The target is a protein N-acetyltransferase of the RimJ/RimL family from Lactonifactor.

Target sequence: MTEADIPVLWKMYQEPEVADWGCRMKESEEEELEAFPSYREYMYHLCDMGFWTVIKKDTGEIIGQVGFEPGRQEEDGIMGIEMGYMIGPSFQGKGYGWEACRIAIEAARDREIKELFCRIDRRNQASEALARKLGFTKEGELWKKEILTS

Starting binder sequence: PSPELVRATAEARALLRAGRIEDALRIEELLEQIIADLEEGAPENPPDAEMAEKLKVFAAVLKRERKARQ

Computed backbone of the complex, before any changes:
């Protein structure tokens, strides 16, 4: 994610079909831009992880966001690495979420991360189906995937 | 459909790839220093509150994984 991506991604999070599932960005575009230098330094540079822009290569269009970062599982307080994604409504249903998440999982494996978890609203059946296809298993209210190296 | 879809993200990630094991140990030590400074209430260049929480979680994960490698 770059500073130039922020206005486009922030607007995607405001779209009704995405907003129902929550926004990963700050309360305003201006706040996200103000926070970005800290995110770049501490998440991208120091932790070598974070949420990245998904770009449709043939058109250069921003499709959404995918990645992982440190997170706390609210219900049990277990700390781990949380994966998430957002695909803009115009790009949904085309396999982009599957492809982006597969790449993010490979990136996590390259970084020797041993496990990912994600939170999926029970009403979001499409995201639950995707998590299941990606090899996540539901453990209570959370979805978890062990990242194996051979 | 789209290995080319995610190549731009992979290239950005390659620039951020500092997470070798030796770098992870140094990062853990730096994170512990930052957290200690925050708890003492005297940060000079503090991350914001949301970032500070994520850094605390990351430090805990690194400690857990380092123990698992023994």
């Amino acid at each position: 994610m770059t500073e130039a991506d922020i206005p486009v991604l922030w607007k995607m999070y405001q779209e009704p079909e995405v907003a129902d599932w929550g926004c990963r960005m700050k309360e305003s575009e201006e706040e996200e831009l103000e926070a970005f230098p800290s995110y770049r330094e501490y998440m991208y540079h120091l932790c070598d992880m974070g949420f990245w822009t998904v770009i449709k290569k043939d058109t250069g269009e921003i499709i959404g966001q995918v990645g992982f970062e440190p997170g706390r599982q609210e219900e049990d307080g277990i700390m781990g690495i949380e994966m998430g994604y957002m695909i803009g409504p115009s790009f949904q249903g085309k396999g982009y979420g599957w492809e982006a998440c597969r790449i993010a999982i490979e990136a996590a494996r390259d970084r020797e991360i041993k496990e990912l978890f994600c939170r999926i609203d029970r009403r979001n059946q499409a995201s639950e189906a995707l998590a299941r296809k990606l090899g996540f298993t539901k453990e209570g209210e959370l979805w978890k995937k062990e990242i194996l190296t051979s | 459909p789209s290995p080319e879809l995610v190549r731009a993200t992979a290239e950005a990630r390659a620039l951020l790839r500092a997470g070798r094991i030796e770098d992870a140990l140094r990062i853990e030590e730096l994170l512990e220093q930052i957290i200690a400074d925050l708890e003492e209430g005297a940060p000079e260049n503090p991350p914001d509150a949301e970032m500070a929480e994520k850094l605390k979680v990351f430090a805990a994960v690194l400690k857990r994984e380092r123990k698992a490698r023994q």

All structures here are modeled and all outcomes computed, so read every effect on binding as a prediction, not a measurement.

The starting binder serves as the first reference. What happens when it takes E to D at position 4 and A to P at position 60?

Prediction: The mutant is inferior by the score and has no reliable pose. Binder E4 makes no consistent target contact in the reference, whereas A60, in helix 3, rests against target M79. Proline lacks the backbone NH needed within a helix and may distort this stretch, although the two mutations are not tested separately.

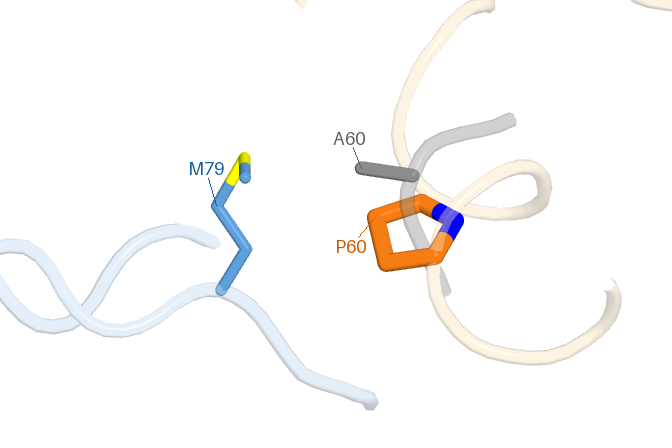
A to P at position 60 is overlaid on the reference pose near target M79, with the old side chain gray, the new one orange and target residues blue. Here and below, any dashes link polar atoms that lie close in one sampled model; a bond that most other predictions lack is treated as absent in the text.

How does the binder fare with L to A at position 30 and P to L at position 47?

Prediction: By the score, this mutant is superior, and it becomes the reference. The pose shifts, and binder residue 47 in helix 3 moves from target Y42 to target E34 and A35. Position 30, in helix 2, has no stable target contact before or after. The new placement may help, but neither mutation can be credited alone.

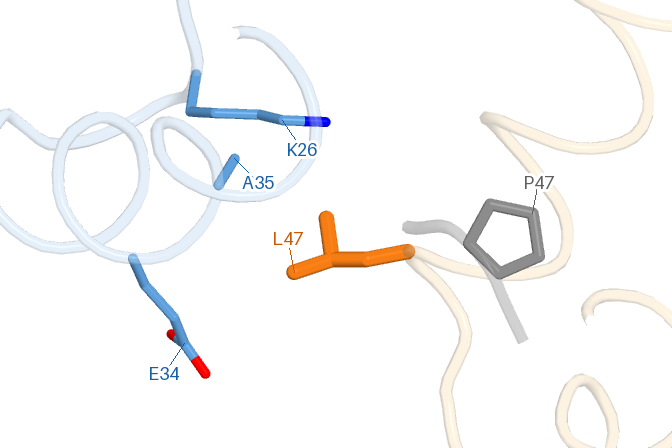
P to L at position 47 is shown near target K26, E34 and A35, with the old binder overlaid on the new pose.

What comes of R to L at position 13, in helix 1?

Prediction: The two designs are about level, so the reference stays. Binder R13 lies against target H45 and L46, while leucine only grazes L46. Binder L16 and I34 lose their contacts with target L46 and Y42, respectively, but binder V6 reaches target E41 and binder A10 meets target H45 and L46. These gains may offset the losses.

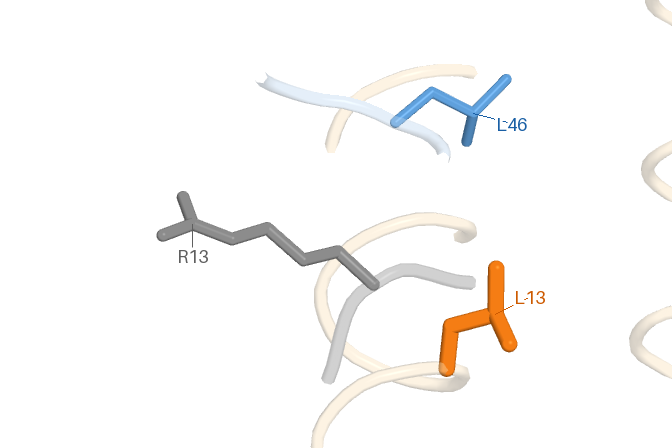
R to L at position 13 appears beside target L46, with the old binder overlaid on the new pose.

What is the effect of L to Q at position 31, in helix 2?

Prediction: The mutant is far inferior by the score, and the model cannot place it with confidence. Binder L31 only brushes target L46, too little contact to explain so large a drop. The leucine may help hold the binder's helices together, a role that polar glutamine would fill poorly.

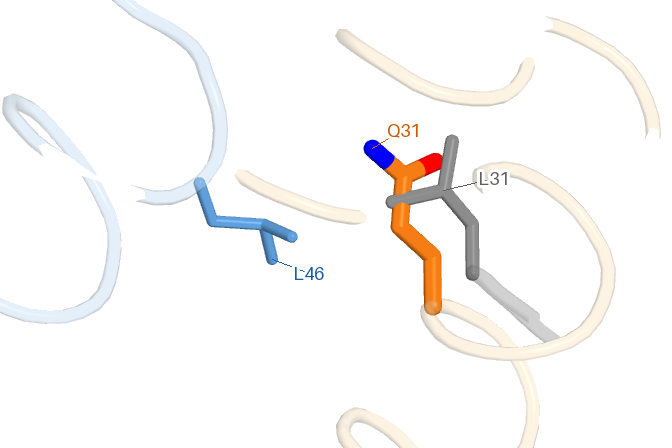
L to Q at position 31 is shown with target L46.

How does K to F at position 54, in helix 3, compare with the reference?

Prediction: It is inferior by the score. Binder K54 lies against target M43 and E69 and forms a salt bridge with E69. Phenylalanine keeps both neighbors but cannot pair charges. Binder V61 gains target M79, yet binder M51 loses target Y39 and M43, and binder L55 loses target Y42. The bulky ring may disturb the packing around it.

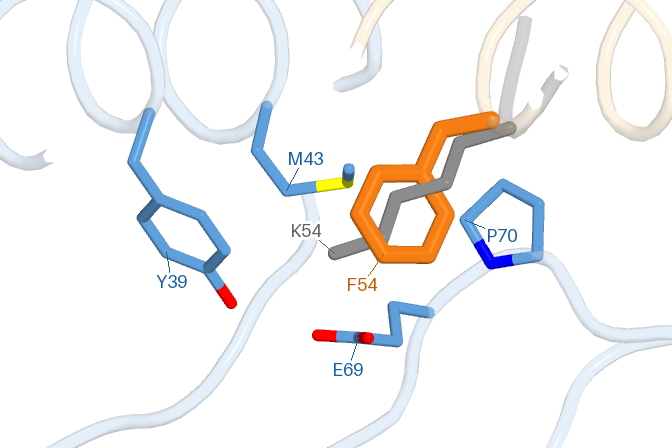
K to F at position 54 is shown among target Y39, M43, E69 and P70.

What follows from M to A at position 51, also in helix 3?

Prediction: The score marks this mutant as inferior. Binder M51 spreads across target Y39, Y42 and M43, whereas alanine reaches only Y42. Binder I34 and L55 also lose target Y42, and binder L47 loses target E34. A long, flexible, nonpolar side chain seems to fill this patch in a way that a methyl group cannot.

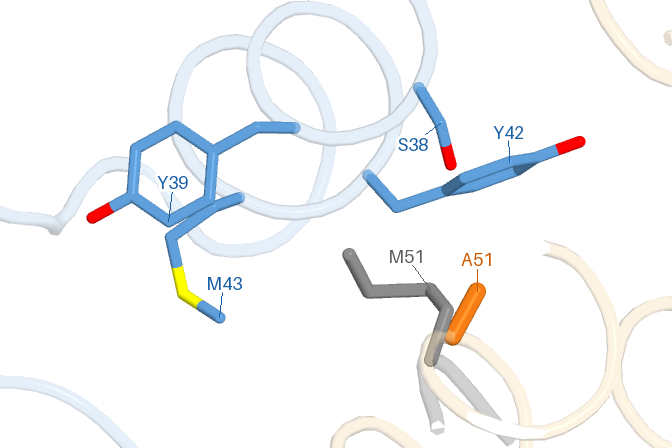
M to A at position 51 is shown with target S38, Y39, Y42 and M43.

What does R to G at position 13 do?

Prediction: The mutant roughly ties with the reference and is not kept. Glycine makes only faint contact with target H45 and L46, where arginine packs. Binder L16 loses target L46 and binder M51 loses target Y39, but binder L31 and I34 close in on L46. As with leucine at this position, other residues appear to compensate.

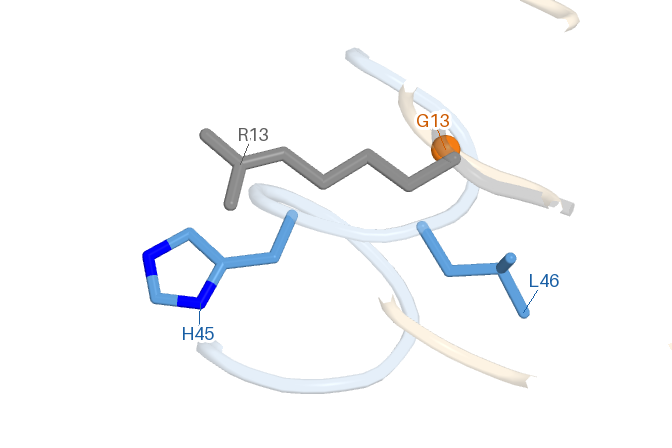
R to G at position 13 appears beside target H45 and L46.

What happens with I to P at position 21 together with D to Y at position 48?

Prediction: This pair is superior by the score, and both mutations enter the reference. Neither binder position 21, in helix 2, nor 48, in helix 3, holds a consistent target contact before or after. The contacts therefore leave the gain unexplained, and it cannot be assigned to either mutation.

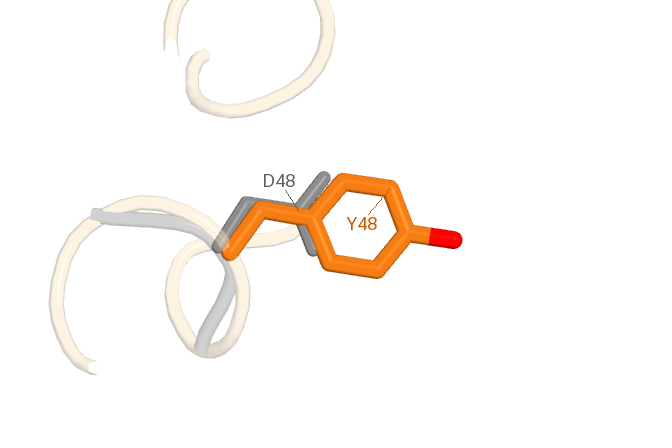
D to Y at position 48 is shown, with no target residue near enough to draw.

How does F to Y at position 58, in helix 3, turn out?

Prediction: The mutant is superior by the score and takes over as the reference. Both rings sit against target C47, M49 and P70. Tyrosine preserves the aromatic packing, and its hydroxyl may suit a partly exposed edge of this nonpolar patch, but no new contact accounts for the gain.

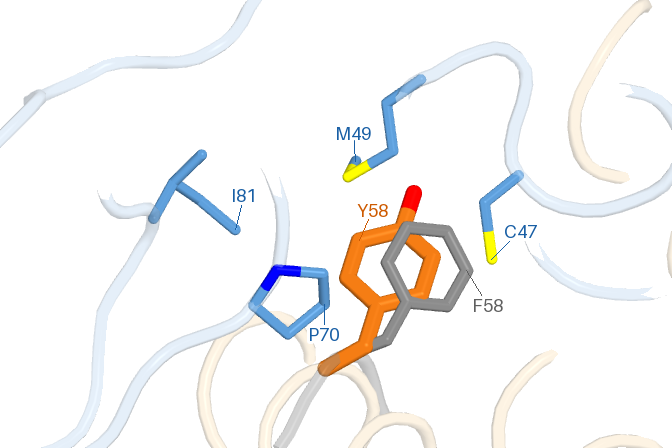
F to Y at position 58 is shown among target C47, M49, P70 and I81.

What results from I to Y at position 34 and L to Y at position 55?

Prediction: By the score the mutant is far inferior, with no dependable pose. In the reference, binder I34 in helix 2 touches target Y42, and binder L55 in helix 3 touches target Y42 and L46. Two large rings may crowd this shared surface, though either mutation could be responsible.

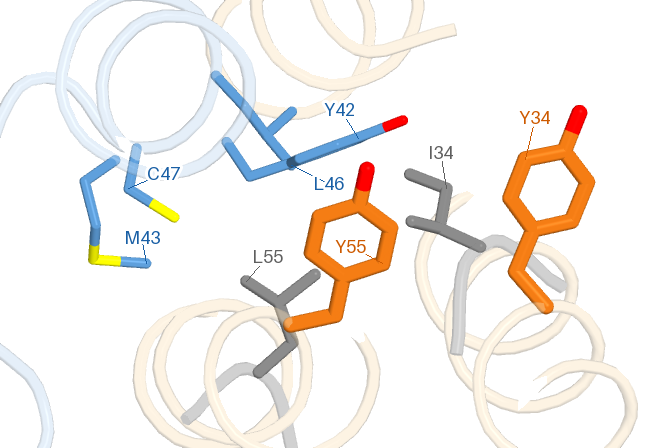
I to Y at position 34 and L to Y at position 55 are overlaid on the reference pose near target Y42, M43, L46 and C47.

Where does K to L at position 54 leave the design?

Prediction: The score is essentially unchanged, and lysine stays. Leucine keeps the contact with target M43 but gives up target E69, salt bridge included. That bridge therefore looks dispensable, which suggests that phenylalanine's earlier setback has more to do with shape than with lost charge.

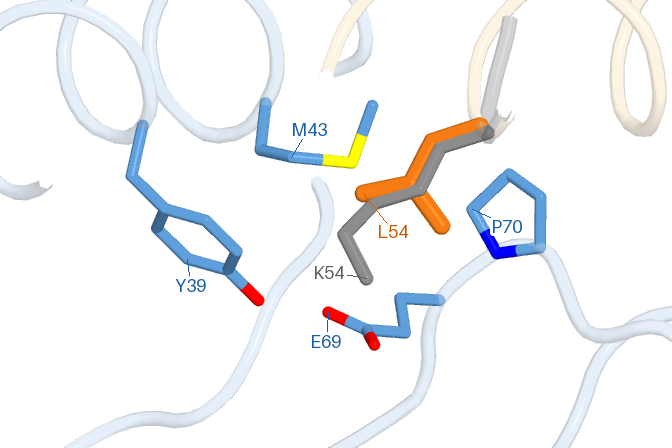
K to L at position 54 is shown among target Y39, M43, E69 and P70.

What is the effect of L to P at position 47?

Prediction: Restoring the starting residue is superior by the score, so proline is carried forward. It lies against target E34 and A35 just as leucine does, and binder Y48 now meets target S38. Proline is often favorable at the start of a helix and may steady helix 3 here. Evidently the shifted pose does not require leucine.

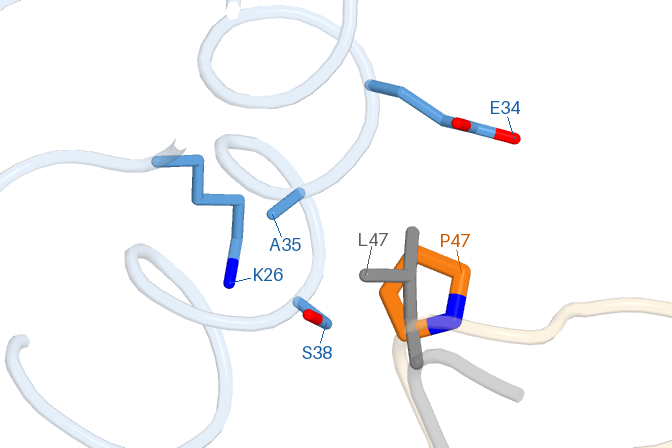
L to P at position 47 is shown with target K26, E34, A35 and S38.

What comes of K to R at position 63, in helix 3?

Prediction: The mutant is on a par with the reference, which is retained. Neither side chain makes a lasting target contact, and both are long and positively charged, so the target probably sees little difference.

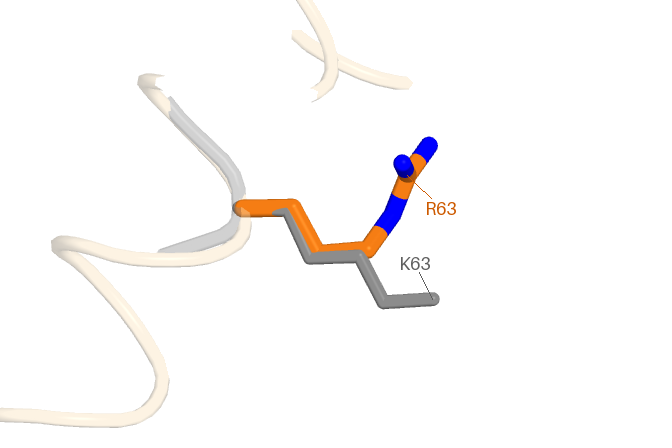
K to R at position 63 is shown, with no target residue close enough to include.

How does the binder respond to D to L at position 37, in helix 2?

Prediction: The score rates this mutant superior, making it the new reference. Position 37 has no regular target contact with either side chain. Elsewhere, binder M51 replaces Y48 against target S38, and binder L55 replaces M51 against target M43. Leucine favors helices more than aspartate does, so it may act indirectly by firming up the binder.

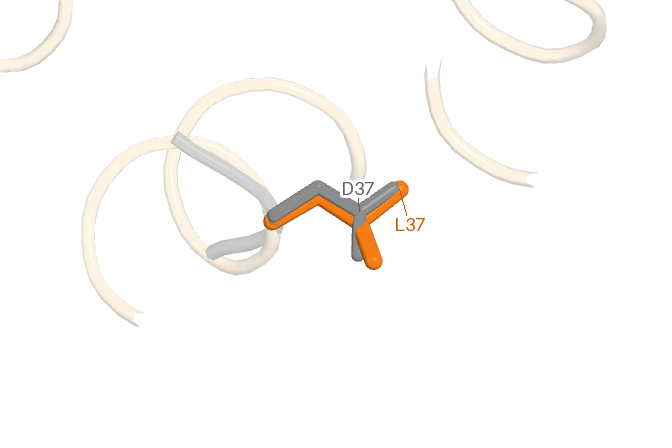
D to L at position 37 is shown, with no target residue within drawing range.

What does V to W at position 57, in helix 3, bring?

Prediction: The result is about even, and valine remains. Both side chains contact target P70, G71, R72 and M79. Binder V61 gains target M79 while binder L55 loses target M43. The site seems open enough to accept a large ring without rewarding it.

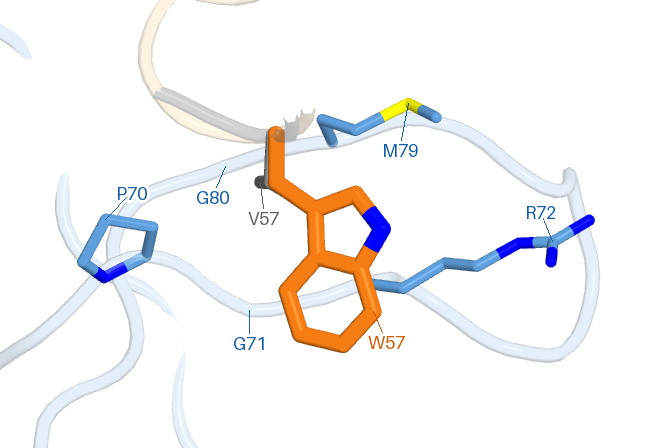
V to W at position 57 is shown with target P70, G71, R72, M79 and G80.

What happens with R to K at position 17 and Y to L at position 48?

Prediction: This mutant is far inferior by the score, and its placement becomes uncertain. In the reference, binder R17 in helix 1 hydrogen-bonds to the backbone of target H45 and L46 and rests against target D48. Binder Y48 only skims target S38 and Y42. Lysine keeps the charge but may not match arginine's broad set of hydrogen-bond donors, though the mutation at 48 could also contribute.

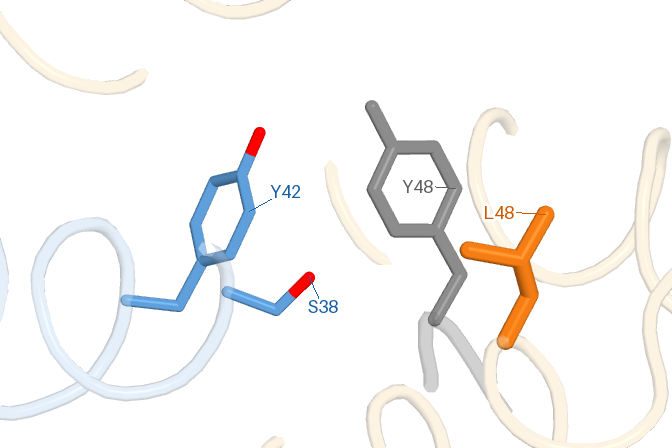
Y to L at position 48 is overlaid on the reference pose near target S38 and Y42.

How do I to V at position 34 and L to W at position 55 fare together?

Prediction: The pair is far inferior by the score and yields no trustworthy pose. In the reference, binder I34 meets target L46, and binder L55 meets target M43 and L46. Tryptophan may be too large, as tyrosine may be at the same position, but residue 34 changes in both mutants, so the cause remains open.

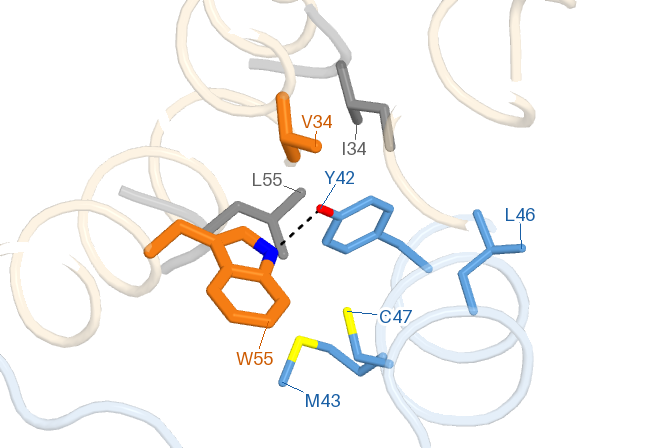
I to V at position 34 and L to W at position 55 are shown with target Y42, M43, L46 and C47.

What follows from E to A at position 50 and V to T at position 61, both in helix 3?

Prediction: By the score this mutant is far inferior, and no convincing pose emerges. In the reference, binder E50 forms a salt bridge with target K26, and binder V61 lies against target G80 and I81. Alanine removes the charge and threonine brings a hydroxyl to a nonpolar contact. Either change, or both, may cause the drop.

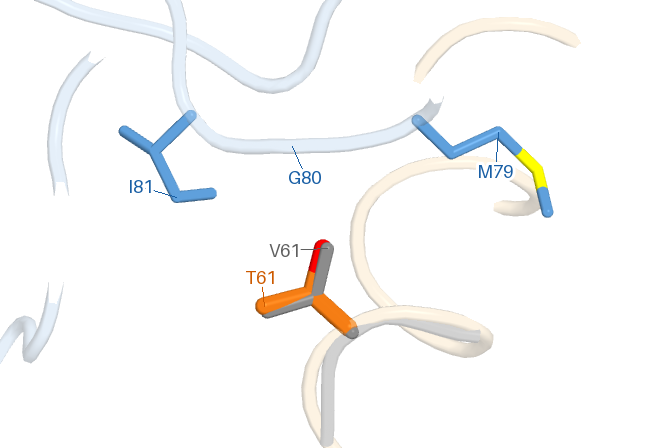
V to T at position 61 is overlaid on the reference pose near target M79, G80 and I81.

The best design overall is the reference obtained with D to L at position 37. It is far superior to the start by the score, and its predicted interface is confident. It also carries I to P at position 21, L to A at position 30, D to Y at position 48 and F to Y at position 58.

Final binder sequence: PSPELVRATAEARALLRAGRPEDALRIEEALEQIIALLEEGAPENPPYAEMAEKLKVYAAVLKRERKARQ

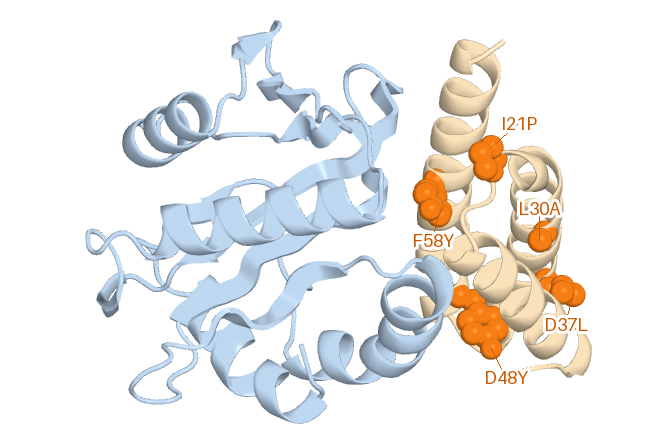
The whole final complex is shown with the target pale blue, the binder pale orange and the side chains that differ from the start as orange spheres.

For this target, the predictions favor nonpolar cover over the helix bearing Y39, Y42, M43 and L46. The binder supplies it with a long, flexible M51 and aliphatic I34 and L55, supported by L5, L16 and L38. Further along helix 3, they favor tyrosine at 58 against target C47, M49 and P70, with compact V57, A60 and V61 along the target strands. Proline suits binder position 47, and leucine suits 31 and 37.

The favored design also has binder R17 and R64 hydrogen-bonding to the target backbone and binder E50 paired with target K26, although none is tested alone. Binder positions 13, 57 and 63 tolerate the substitutions tried, and 54 accepts lysine or leucine. The predictions argue against glutamine at 31, alanine at 51 and phenylalanine at 54. On the less certain evidence of paired mutations, they also discourage changing 34 and 55 together, lysine at 17, proline at 60, and alanine at 50 combined with threonine at 61.